Researcher: The target is a DUF985 domain-containing protein from Gammaproteobacteria.

Target sequence: MTDSSRRRRGASLLAATLSAGAVTAAPSVDELVRELRLEAHVEGGYYRRTYAAEDQPRVETAAGERYSMSSIFYLLTRASPTGHFHRNRSDIVHYFHLGDPITYYLLHPDGRLETVVMGQDLAAGQRLQLTVPGGIWKASSLGEGALGYGLISEAVSPGFDYADMTLGEAAALARQFPEHAALVRRLTHSSEDGKSTQGGR

Starting minibinder: SRAALEEALENARHARRMYRLFRSQLELLEAEGGPEAREAIRSLYRQFGDMLHALGLQIESVSPDGDPEAIAREIDAVIAELERQR

Modeller: All structures and binding outcomes here are computational estimates, and none has been measured.

Researcher: Binder A40, on helix 2, only grazes the target's own A40. With A40V, would binding get stronger?

Modeller: No, it is predicted to weaken. No reliable pose emerges, so contacts cannot explain why, though valine generally suits helices less well than alanine.

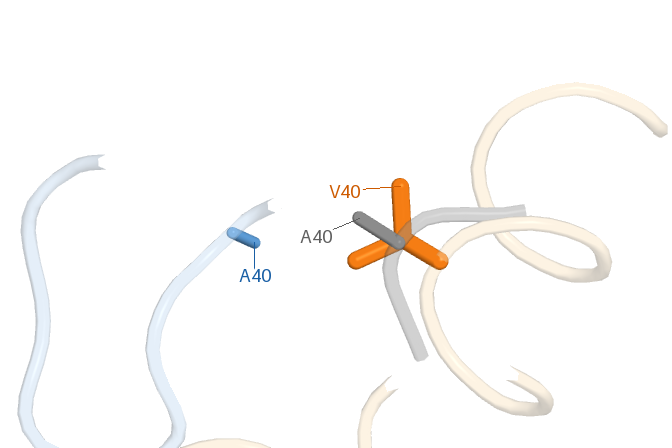
A40V is shown near target A40, with the old side chain gray, the new one orange and the target blue. Here and below, any dashes link polar atoms that lie close in one sampled model; the discussion ignores those that don't recur across predictions.

Researcher: Binder M51, on helix 2, rests against target Y162. Is M51R a stronger binder than the start?

Modeller: No, it is predicted to be far weaker, with no dependable pose. A charged group probably substitutes poorly for methionine's nonpolar contact with the ring.

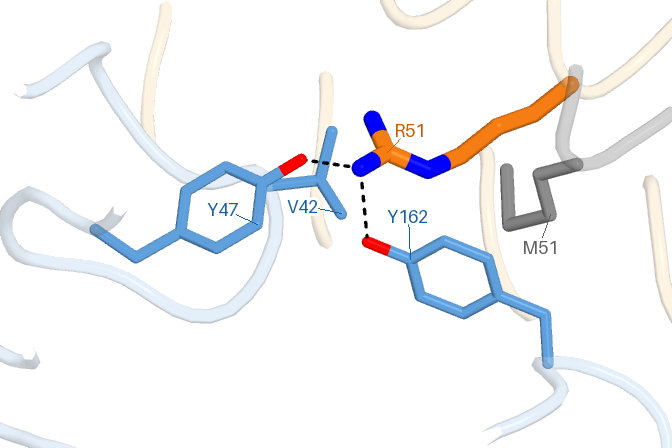
M51R is shown with target V42, Y47 and Y162.

Researcher: Binder L21, on helix 1, touches target V42, E43, L167 and H189, while L55, on helix 2, meets target A163. How does L21R+L55I fare?

Modeller: Predicted binding is impaired, and the placement is uncertain. Arginine may disrupt leucine's packing, but this pair alone cannot separate the changes.

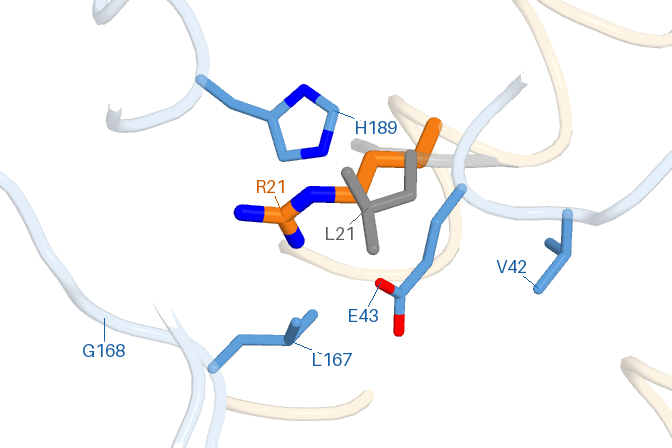
L21R is shown with target V42, E43, L167 and H189.

Researcher: L21E+A54L replaces that same L21 and a helix 2 alanine touching target Y162. Would binding strengthen?

Modeller: No, it is expected to weaken greatly, without a trustworthy pose. Glutamate might repel target E43, or leucine might crowd Y162.

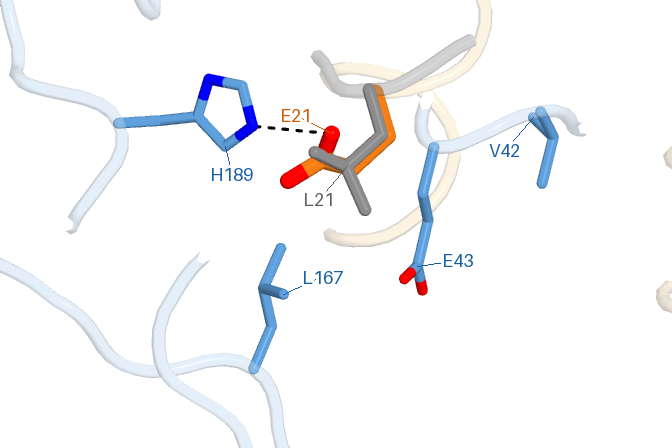
L21E is shown with target V42, E43, L167 and H189.

Researcher: Binder Q47, on helix 2, hydrogen-bonds to the backbone of target A40 and touches H41 and Y47. Is Q47I stronger?

Modeller: No, it is predicted to be about equivalent, and is not kept. Isoleucine lies against target E39 and Y47. Binder positions 43 and 47 lose hydrogen bonds, but F48 and M51 gain contact with target V42, which may compensate.

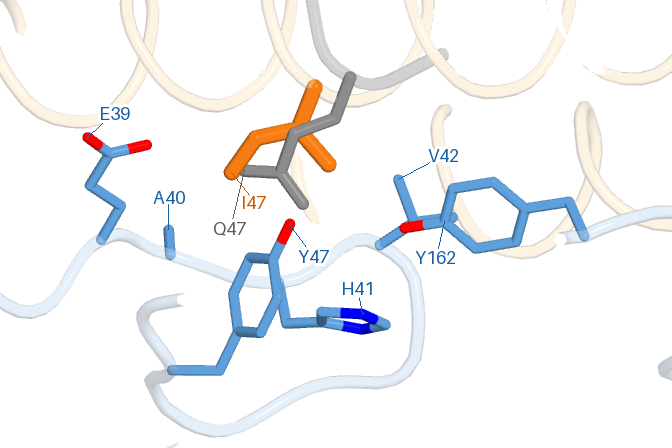
Q47I is shown with target E39, A40, H41, V42 and Y47.

Researcher: Binder L44, on helix 2, sits against V42 in a target loop. What does L44H do?

Modeller: It severely impairs predicted binding, leaving no convincing pose. Polar histidine is probably a poor partner for valine's methyl groups.

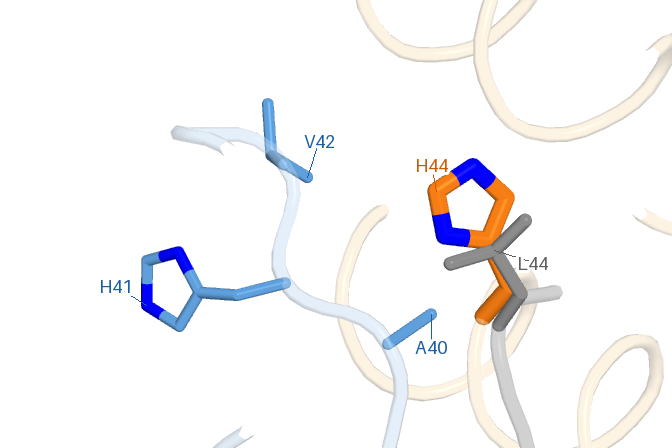
L44H is shown with target A40, H41 and V42.

Researcher: If the binder carried only L21R, replacing the leucine against target V42, E43, L167 and H189, would binding strengthen?

Modeller: No, modelled binding weakens, and the pose is unresolved. Arginine is therefore harmful without L55I. Together with the glutamate variant, this suggests the site prefers a nonpolar side chain to either charge.

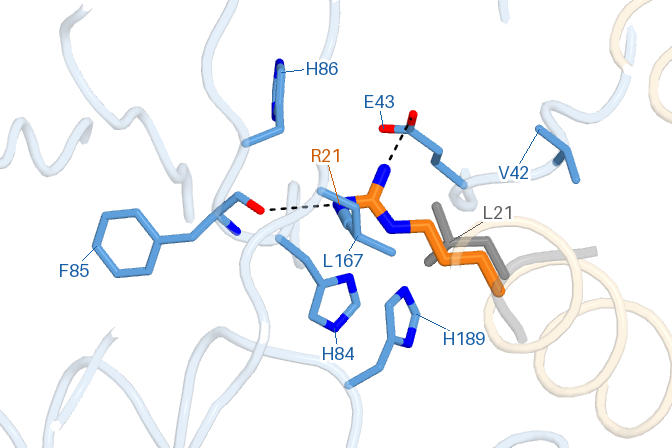
L21R is shown with target V42, E43, H84, L167 and H189.

Researcher: Binder L44 and L55 touch target V42 and A163, respectively. Is L44F+L55Y stronger than the start?

Modeller: No, weaker in the prediction. Both rings keep those partners, but the binder shifts and its L21 loses target V42 and E43. Extra bulk at either position may be responsible.

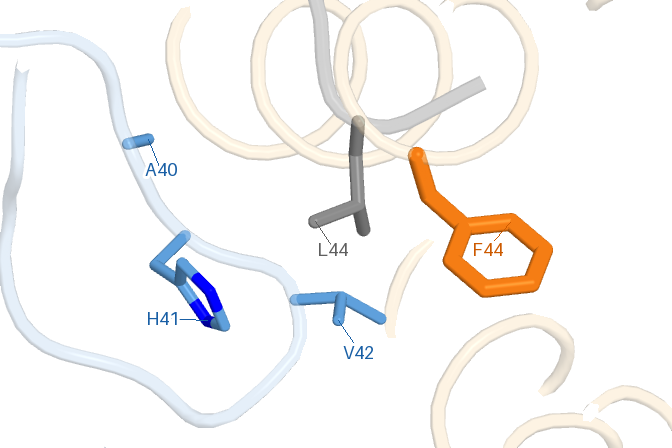
L44F is shown with target A40, H41 and V42.

Researcher: How would you characterise M51Q, which replaces the methionine against target Y162?

Modeller: Computed binding is greatly impaired, with no reliable placement. Glutamine is uncharged and close to methionine in size, so polarity is the likely problem it shares with arginine.

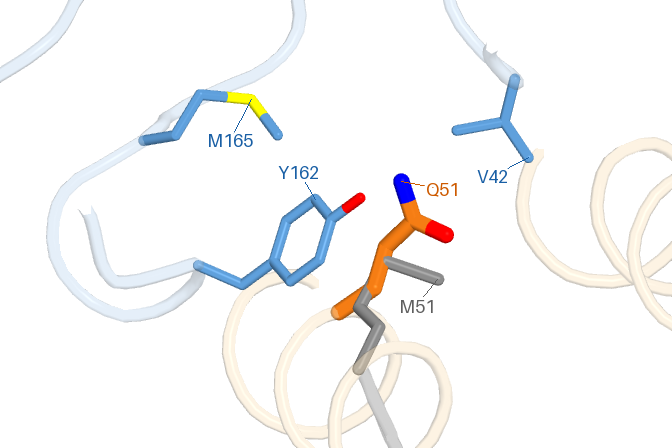
M51Q is shown with target V42, Y162 and M165.

Researcher: Binder A40 scarcely reaches target A40. Would A40Q strengthen binding?

Modeller: Yes, predicted binding gets far stronger, making this the best design so far. Glutamine hydrogen-bonds to the backbone of target L38 and A40 and lies against E39 and A40. Its long, amide-tipped side chain probably supplies an anchor that alanine and valine cannot. Elsewhere, binder H14 gains a hydrogen bond to the backbone of target L167, while binder L21 and L55 lose target V42 and A163, respectively.

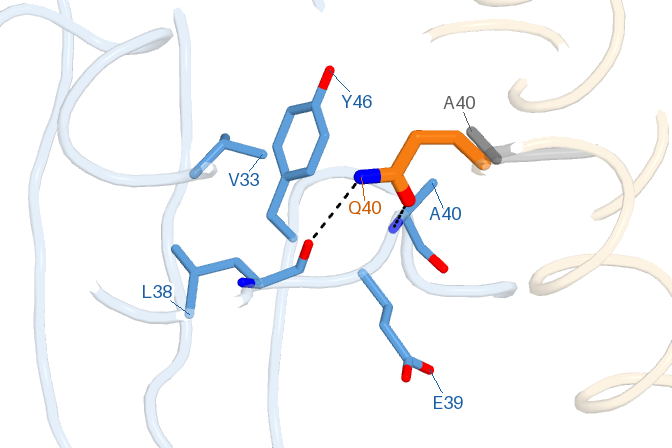
A40Q is shown with target L38, E39 and A40.

Researcher: Q40W+S43N replaces that glutamine and a helix 2 serine hydrogen-bonded to target E39. Is it stronger than the best design so far?

Modeller: No, it is predicted to be far weaker. Tryptophan touches target V33 and asparagine touches E39, but neither retains the hydrogen bonds. Losing the backbone anchor is a plausible cause, though neither change is isolated.

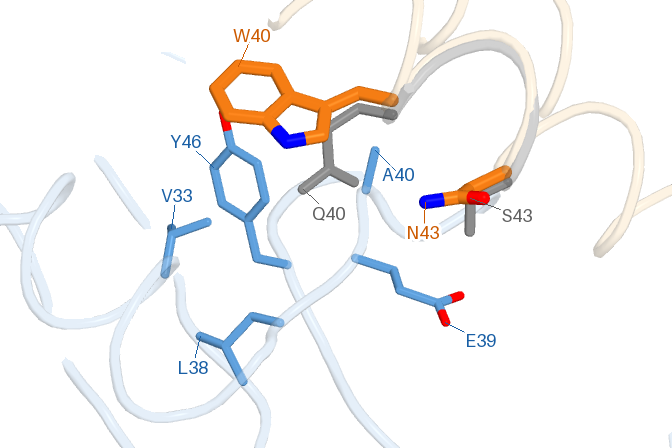
Q40W+S43N is shown with target V33, L38, E39 and A40.

Researcher: What about S43A, which removes the hydroxyl bonded to target E39?

Modeller: Predicted binding is essentially unchanged, so serine stays. Alanine still touches E39, and binder R20 gains a salt bridge to target D193. The serine's hydrogen bond appears dispensable.

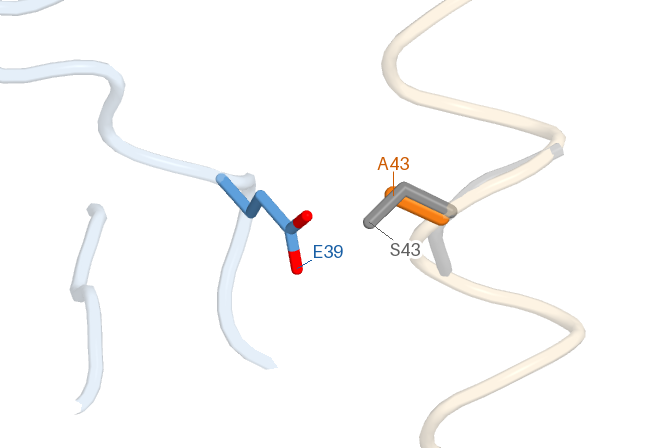
S43A is shown with target E39.

Researcher: On helix 1, binder R20 bonds to the backbone of target S191 and touches E192 and D193, while binder S24 hydrogen-bonds to target H189. Would R20D+S24D strengthen binding?

Modeller: Yes, modelled binding strengthens, and both changes join A40Q. Binder D20 rests against target H189, and D24 hydrogen-bonds to it. Carboxylates may suit this histidine, particularly if it is partly protonated, but neither change can take sole credit.

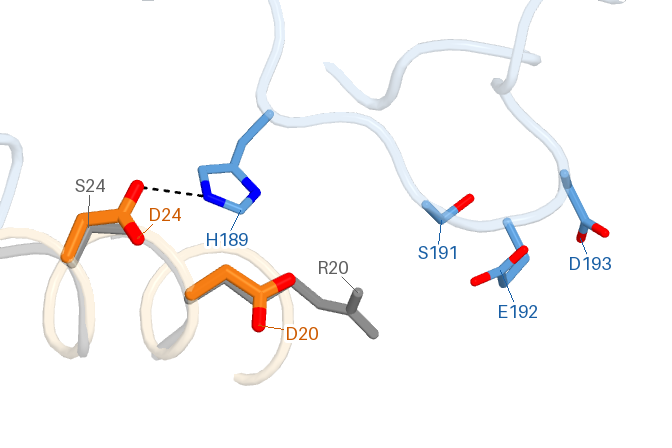
R20D+S24D is shown with target H189, S191, E192 and D193.

Researcher: Binder L21 now touches target E43, H84, L167 and H189. Is L21M stronger?

Modeller: No, it is predicted to be weaker. Methionine keeps those neighbours, but binder R17 loses its bond to target L167, and binder D20 and F22 lose packing against target H189 and V42. Leucine's branched shape seems to matter alongside its nonpolar character.

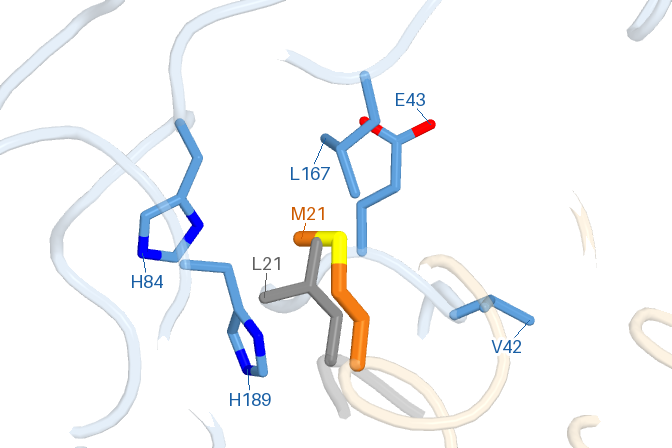
L21M is shown with target E43, H84, L167 and H189.

Researcher: Binder H14, on helix 1, lies along target M165, T166 and L167, bonding to the L167 backbone. How does H14N fare?

Modeller: Predicted binding improves, and the change is kept. Asparagine hydrogen-bonds to the backbone of both M165 and L167, and binder R17 gains packing against L167. The compact amide, both donor and acceptor, probably matches this strand better.

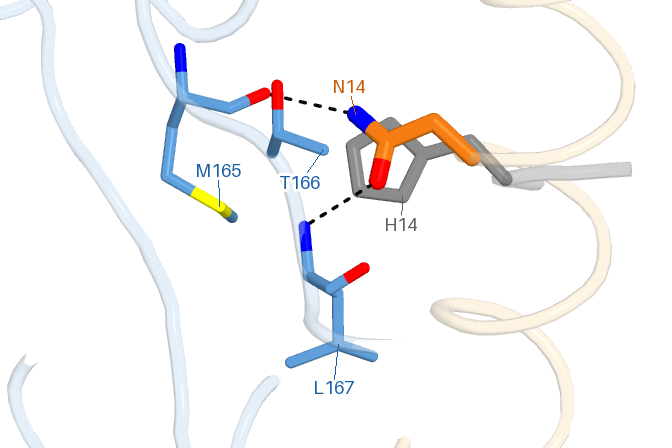
H14N is shown with target M165, T166 and L167.

Researcher: Binder D24 bonds to target H189, and Q40 to the backbone of target L38 and A40. Would D24E+Q40R strengthen binding?

Modeller: No, it is expected to weaken. Glutamate keeps the H189 bond, while arginine touches target A40 and Y46 without the backbone bonds. Binder F22 and Q25 also lose bonds to the target backbone. These losses probably outweigh a salt bridge gained between binder R46 and target E39.

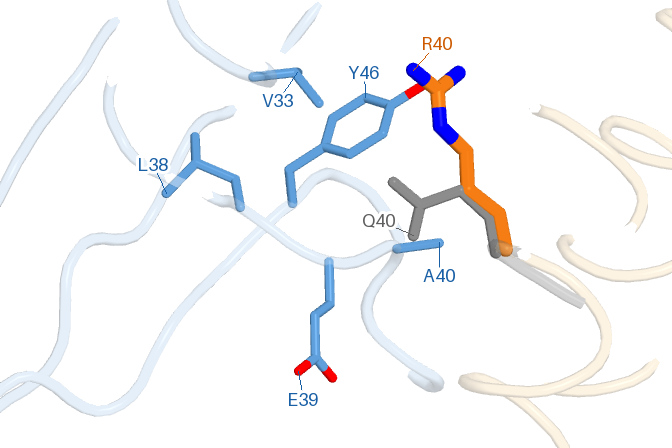
Q40R is shown with target L38, E39, A40 and Y46.

Researcher: Binder R17 bonds to the backbone of target L167 and touches E169. Binder Q47 bonds to the backbone of target A40 and V42. Is R17F+Q47L stronger?

Modeller: No, computed binding is weaker. Phenylalanine meets target L167 and E169, and leucine meets H41, V42 and Y47, but neither side chain can hydrogen-bond. Since Q47I is tolerated in the starting design, R17F is the likelier cause, though that is unproven.

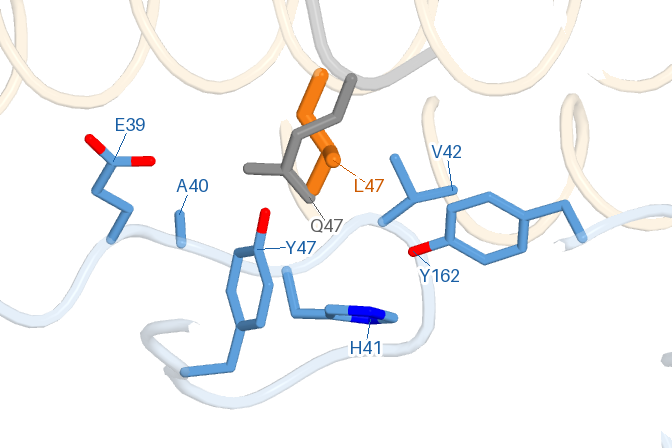
Q47L is shown with target A40, H41, V42 and Y47.

Researcher: Which design is best overall?

Modeller: H14N+R20D+S24D+A40Q, predicted to bind far better than the start.

Its sequence: SRAALEEALENARNARRMYDLFRDQLELLEAEGGPEAREQIRSLYRQFGDMLHALGLQIESVSPDGDPEAIAREIDAVIAELERQR

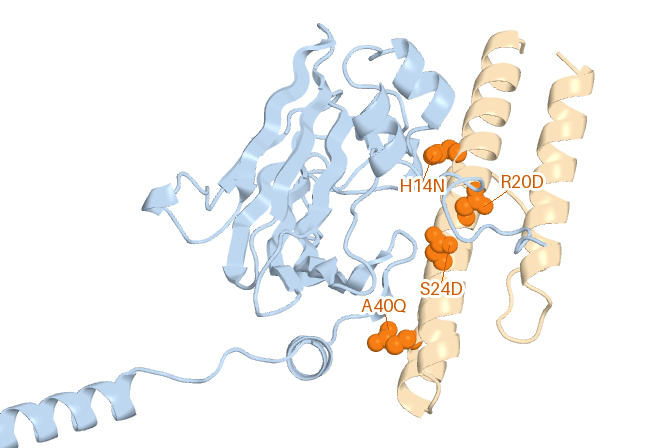
The final complex shows the target in pale blue and the binder in pale orange, with changed side chains as orange spheres.

Researcher: What does this target want from a binder?

Modeller: The predictions favor amides that reach the target's backbone: binder Q40 for target L38 and A40, and binder N14 for target M165 and L167. They also favor the aspartate pair at binder positions 20 and 24, beside target H189, and probably keeping binder R17. Nonpolar packing comes from binder L21 near target L167, L44 against target V42, and M51 against target Y162. Binder positions 43 and 47 tolerate alanine and isoleucine, respectively.

The predictions argue against charge or methionine at binder position 21, polar residues at 44 and 51, and replacing Q40. More tentatively, they discourage aromatic bulk at 44 and 55 together.